# Mutating a nanobody against a GyrI-like protein

The target is a GyrI-like domain-containing protein from Rhizobiaceae.

Target sequence: MLTLPVKTRRKKQPYLSIRSRLSRRNIPRQAVVFYAELRDHMASRGIEDWGPAFMRYLVIGQDGELDMEFGYFTSRPHSGGGPVRSDFMPAGTFVTTQWTGPYDKLTDVNAMLSGWVAGNGSNWHMRPTDAGIAYGCRMEIFHLSIRHVADPAQYRTEIAILLEPPGARAA

Starting nanobody, numbered sequentially along the chain: EVQLVESGGGLVQAGGSLRLSCAASGSISSIELIGWYRQAPGKQRVVVASITSNGRTEYSNSVKGRFTISRDNAKNTVYLQMNSLKPEDTAVYYCWLFNTLFNQYWGQGTQVTVSS

All structures and outcomes here come from computational predictions of the interface, not from measurements.

## Trial 1: p.Glu32Leu and p.Glu58Arg

With p.Glu32Leu in CDR1 and p.Glu58Arg in CDR2, the prediction is level with the starting design, which stays. Leu32 trades hydrogen bonds to the target's Ser114 and Trp124 for packing on Met126. Arg58 swaps a salt bridge with target Arg127 for one with Glu164, but puts like charges close together. Gains and losses may cancel.

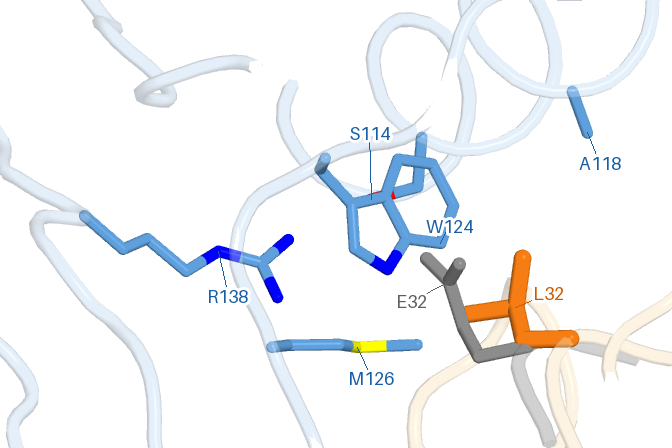
p.Glu32Leu near Ser114, Trp124 and Met126, with the old side chain gray, the new one orange and target residues blue. Only one of the repeated predictions is pictured each time, with dashes for its possible hydrogen bonds; some don't hold up in repeat predictions, and the text doesn't count them.

## Trial 2: p.Phe98Tyr and p.Phe102Leu

The CDR3 pair p.Phe98Tyr and p.Phe102Leu comes out ahead in the prediction and is kept. Tyr98 still packs on the target's Ile60 and Ile133, while its added hydroxyl allows a hydrogen bond to Tyr135. Leu102 gives up the ring's packing on target Arg24, Tyr57, Ile60 and Arg138, but its backbone bonds to Arg24. The new polar contacts may outweigh that loss.

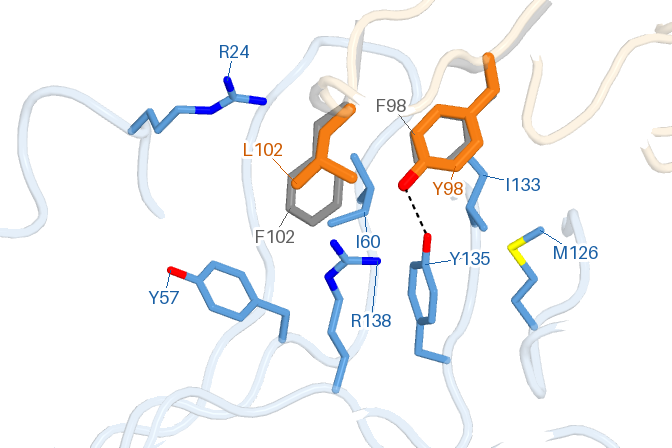
p.Phe98Tyr and p.Phe102Leu with target Arg24, Ile60, Ile133 and Tyr135.

## Trial 3: p.Glu32Arg and p.Asn54Asp

Combining p.Glu32Arg with p.Asn54Asp lands far behind the best design so far. Arg32 reverses the charge and loses the hydrogen bonds to target Ser114 and Trp124. In CDR2, Asp54 bonds to target Asn123 instead of the Ser122 backbone. Leucine also lost those bonds at position 32 without an overall setback, so arginine's charge or length, or the new aspartate, may be responsible.

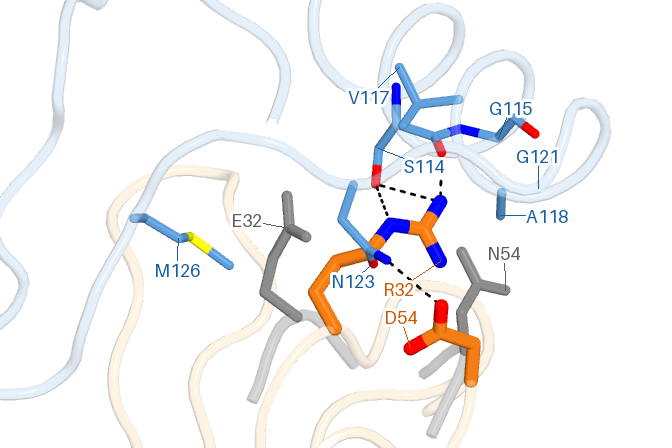
p.Glu32Arg and p.Asn54Asp near target Ser114, Asn123 and Met126.

## Trial 4: p.Arg56Gln and p.Leu102Phe

The design with p.Arg56Gln in CDR2 and the reversion p.Leu102Phe comes out behind. Gln56 hydrogen-bonds to target Asn123, and Phe102 regains its broad packing but loses the backbone bond to target Arg24. More contact evidently does not guarantee a better prediction.

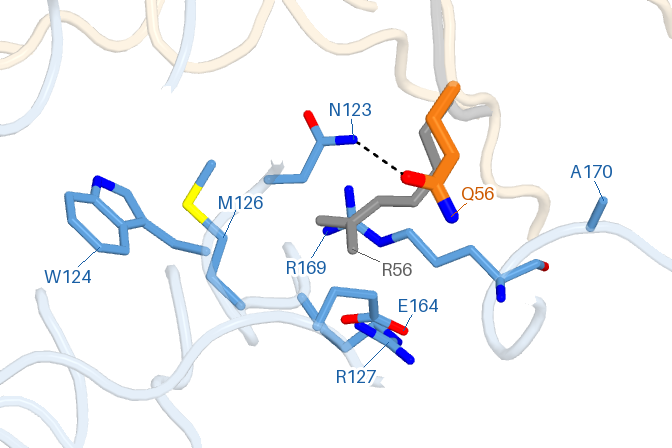
p.Arg56Gln beside target Asn123 and Arg169.

## Trial 5: p.Thr52Pro and p.Leu101Gln

Introducing p.Thr52Pro in CDR2 and p.Leu101Gln in CDR3 leaves the prediction about even, and neither is kept. Proline has no hydrogen-bond donor and drops threonine's bond to target Asn123. Gln101 settles against target Thr107, which leucine only grazed, perhaps compensating.

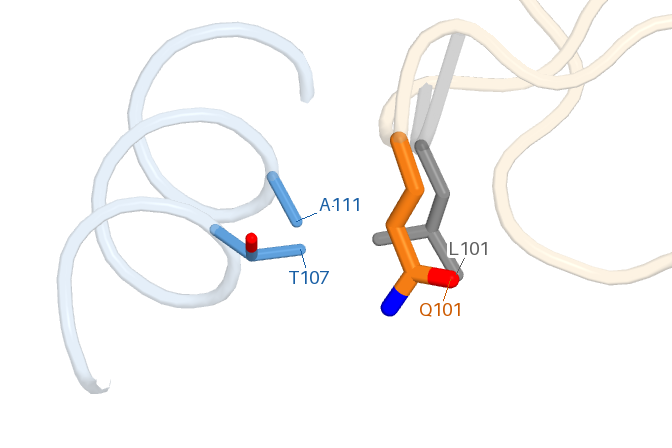
p.Leu101Gln next to target Thr107 and Ala111.

## Trial 6: p.Asn54Tyr and p.Arg56Trp

The aromatic pair p.Asn54Tyr and p.Arg56Trp falls behind. Tyr54 rests on target Ala118, and Trp56 extends arginine's packing to Ala170. However, hydrogen bonds from binder positions 54 and 52 to the target's Ser122 backbone and Asn123 disappear. The added bulk seems a poor exchange on this polar loop.

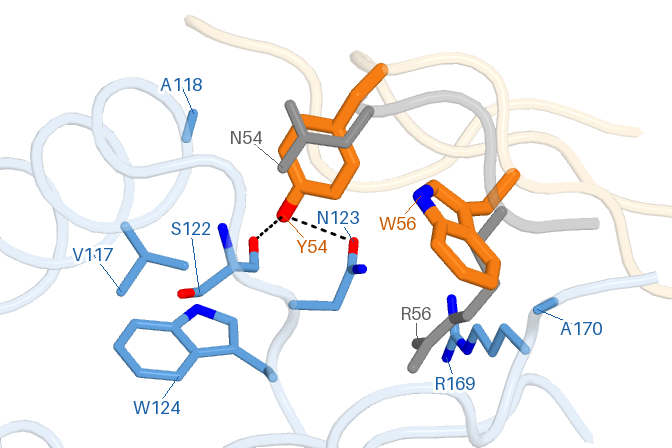
p.Asn54Tyr and p.Arg56Trp around target Ala118, Asn123 and Arg169.

## Trial 7: p.Gly55Leu and p.Gln104Phe

Together, p.Gly55Leu in CDR2 and p.Gln104Phe in CDR3 come out ahead, and both carry forward. Phe104 replaces hydrogen bonds to the target backbone with a ring lying across Ile60, Gly61, Gln62 and Ile133. Nearby, binder Leu102 now packs on target Ile60 and Arg138. Position 55 makes no lasting contact either way, so covering this largely hydrophobic patch is the likelier explanation, though neither mutation is tested alone.

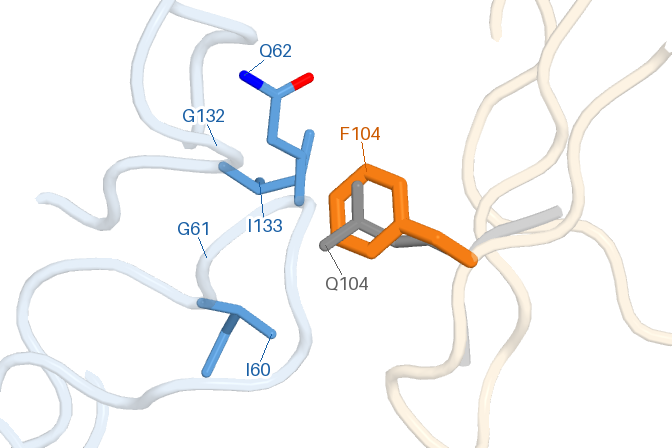
p.Gln104Phe with target Ile60, Gly61, Gln62 and Ile133.

## Trial 8: p.Asn54His and p.Arg56Ile

The prediction puts p.Asn54His with p.Arg56Ile behind. His54 moves its hydrogen bond from the backbone of target Ser122 to that of Ala118. Ile56 packs on target Arg169 and Ala171, giving up the salt bridge to Glu164 that Arg56 makes in the current model. Either change could be the cost.

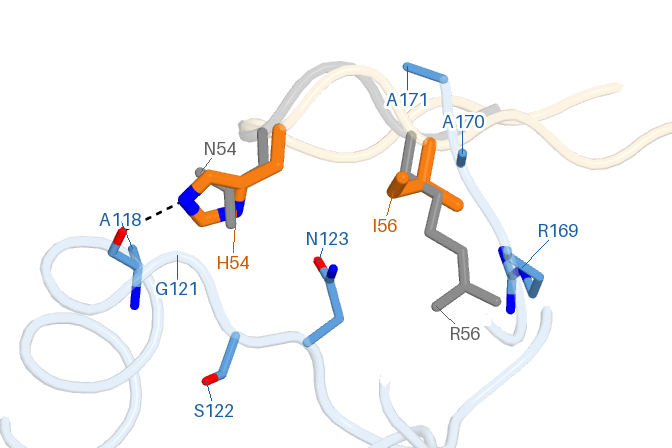
p.Asn54His and p.Arg56Ile near target Ala118, Ser122 and Arg169.

## Trial 9: p.Thr52Val and p.Arg56Ala

A variant carrying p.Thr52Val and p.Arg56Ala also trails the best design so far. Both new side chains touch target Arg169, and the salt bridge to Glu164 goes. Small nonpolar groups may offer too little to these charged surroundings.

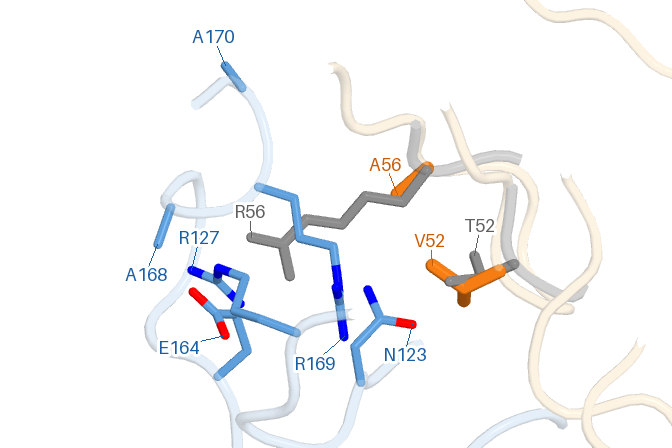
p.Thr52Val and p.Arg56Ala near target Asn123, Glu164 and Arg169.

## Trial 10: p.Ser53Gly and p.Tyr98Val

With p.Ser53Gly in CDR2 and p.Tyr98Val, the design comes out far behind. Ser53 only brushed target Ala118, so glycine sacrifices little contact, though it could loosen the loop. Val98 still reaches target Ile133 but loses Ile60 and the bond to Tyr135, which looks the more serious loss.

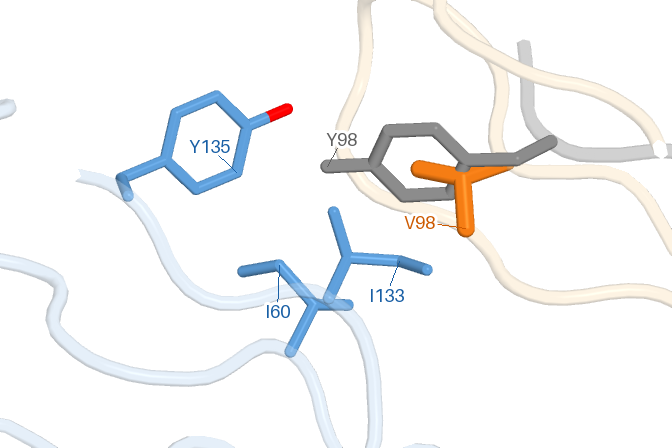
p.Tyr98Val with target Ile60, Ile133 and Tyr135.

## Trial 11: p.Ser53Ile, p.Tyr98Val and p.Thr100Ile

The trio p.Ser53Ile, p.Tyr98Val and p.Thr100Ile finishes behind. Ile53 gains packing on target Ala118, and Ile100 in CDR3 sits on Ala111 and Ser114 as threonine did. Val98 again misses target Ile60 and Tyr135. The smaller setback suggests the isoleucines compensate in part, or that Gly53 carried its own penalty.

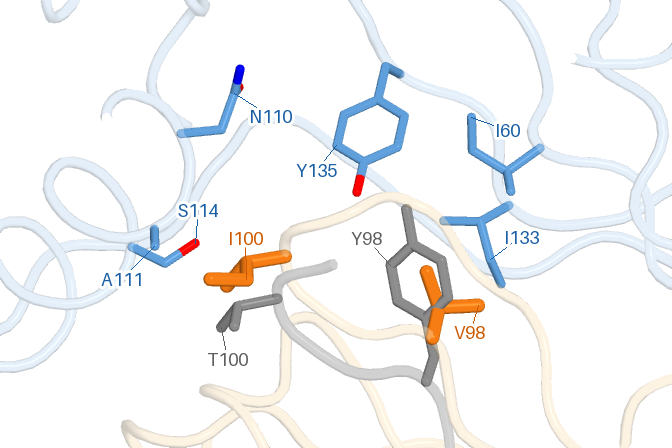
p.Tyr98Val and p.Thr100Ile near target Ala111, Ser114 and Ile133.

## Trial 12: p.Arg56Glu and p.Tyr98Phe

Pairing p.Arg56Glu with p.Tyr98Phe leaves the design behind in the prediction. Glu56 cannot form arginine's salt bridge to target Glu164 and makes little contact. Phe98 keeps the packing on target Ile60 and Ile133 but lacks the hydroxyl for Tyr135. That hydroxyl may matter, although the charge reversal clouds the comparison.

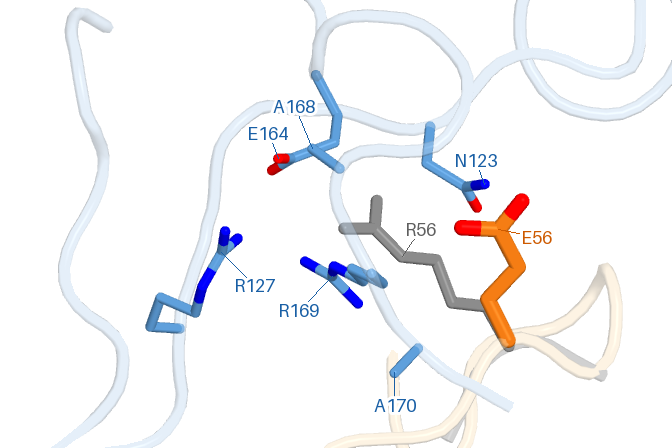
p.Arg56Glu near target Asn123, Glu164 and Arg169.

## Trial 13: p.Thr57Arg and p.Tyr98His

Next, p.Thr57Arg in CDR2 and p.Tyr98His come out behind. Arg57 gains contact with target Ala171, and His98 retains tyrosine's packing partners and the bond to Tyr135. Binder Phe104, however, slips off target Ile60 and Gly61. A hydrogen bond from position 98 is apparently no guarantee, and ring size may count too.

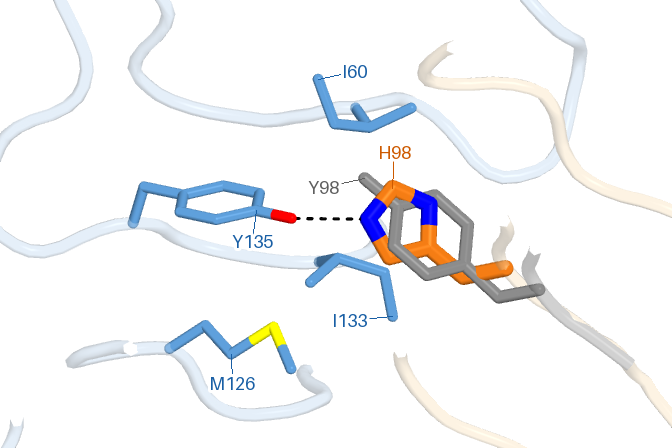
p.Tyr98His with target Ile60, Ile133 and Tyr135.

## Trial 14: p.Thr52Asn, p.Arg56Ile and p.Leu101Tyr

Combined, p.Thr52Asn, p.Arg56Ile and p.Leu101Tyr come out ahead and are all kept. Tyr101 preserves the backbone bond to target Arg24, lies against the helix at Thr107, Asp108 and Ala111, and hydrogen-bonds to Asp108. Asn52 and the binder's existing Asn54 both bond to target Asn123. Ile56 hardly meets the target, so the salt bridge to Glu164 proves dispensable here. Since Ile56 also appeared in a design that fell behind, the gain plausibly comes from Tyr101, Asn52 or both.

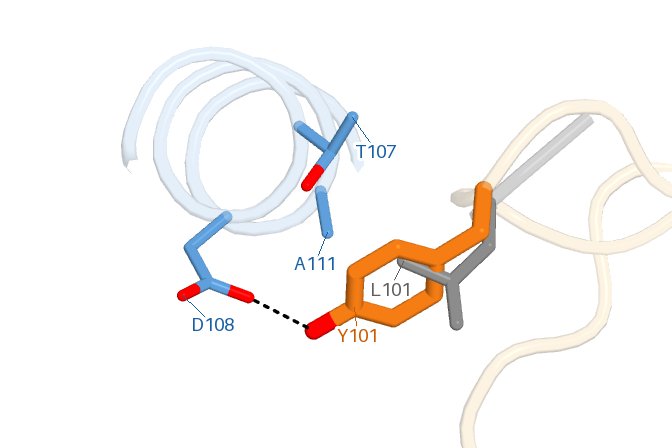
p.Leu101Tyr beside target Thr107, Asp108 and Ala111.

## Trial 15: p.Ile31Ala, p.Leu33Tyr and p.Ser53Val

The prediction is essentially unmoved by p.Ile31Ala and p.Leu33Tyr in CDR1 plus p.Ser53Val, and none is kept. Position 31 has no lasting contact, while Val53 packs on target Ala118. Tyr33 adds packing on target Pro128 and a bond to the Met126 backbone, but binder Glu32 loses its bond to Trp124, possibly cancelling the benefit.

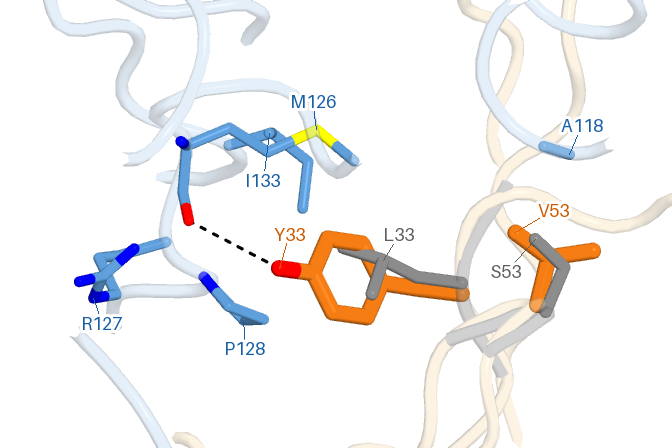
p.Leu33Tyr and p.Ser53Val near target Ala118, Met126 and Pro128.

## Trial 16: p.Ile28Thr and p.Leu33Tyr

In CDR1, p.Ile28Thr with p.Leu33Tyr draws level, leaving the best design so far in place. Position 28 stays off the interface. Tyr33 makes the same gains, and binder Glu32 again lets go of target Trp124, suggesting an even trade.

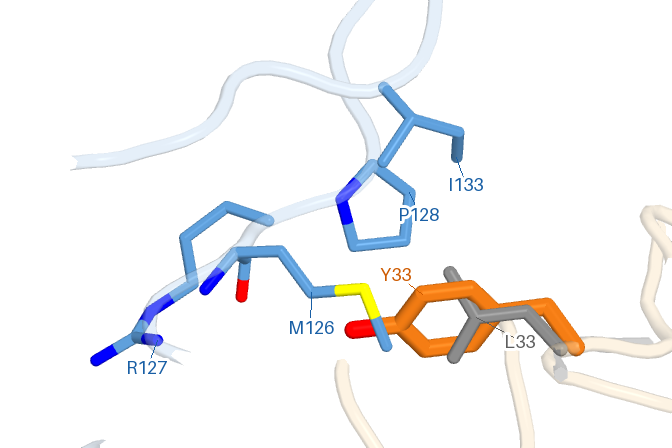
p.Leu33Tyr with target Met126, Pro128 and Ile133.

## What this target wants from a binder

The best design overall comes from trial 14 and carries p.Thr52Asn, p.Gly55Leu, p.Arg56Ile, p.Phe98Tyr, p.Leu101Tyr, p.Phe102Leu and p.Gln104Phe. It comes out far ahead of the start, with a confidently predicted interface.

Final sequence: EVQLVESGGGLVQAGGSLRLSCAASGSISSIELIGWYRQAPGKQRVVVASINSNLITEYSNSVKGRFTISRDNAKNTVYLQMNSLKPEDTAVYYCWLYNTYLNFYWGQGTQVTVSS

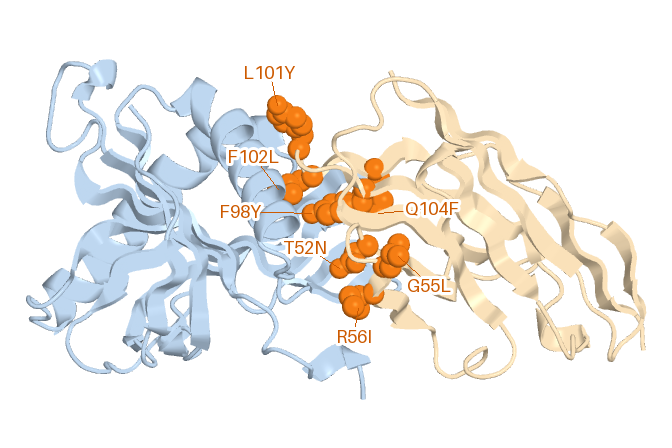
The final complex, with the target pale blue, the binder pale orange and side chains that differ from the start as orange spheres.

The predictions favor a CDR3 rich in aromatic rings. Binder Trp96, Tyr98 and Phe104, helped by Leu33 and Leu102, cover the target's hydrophobic patch of Ile60, Pro128 and Ile133. Tyrosine suits positions 98 and 101, where it can both pack and hydrogen-bond, to target Tyr135 and Asp108 respectively. The backbone at binder positions 101 and 102 holds target Arg24.

Elsewhere, the favored design is more polar. Its Asn52 and Asn54 bond to the target's Ser122–Asn123 loop, Glu32 to Ser114 and Trp124, and Glu58 to Arg127 and Arg169, though the trials do not show these to be essential. Framework Tyr37, Val46 and Val47, never mutated, meet target Pro128 to Asp130.

The predictions argue against replacing binder Tyr98, especially with valine, against replacing Asn54, and against the combination containing Arg32. These lessons remain inferences, because every mutation is tested alongside others.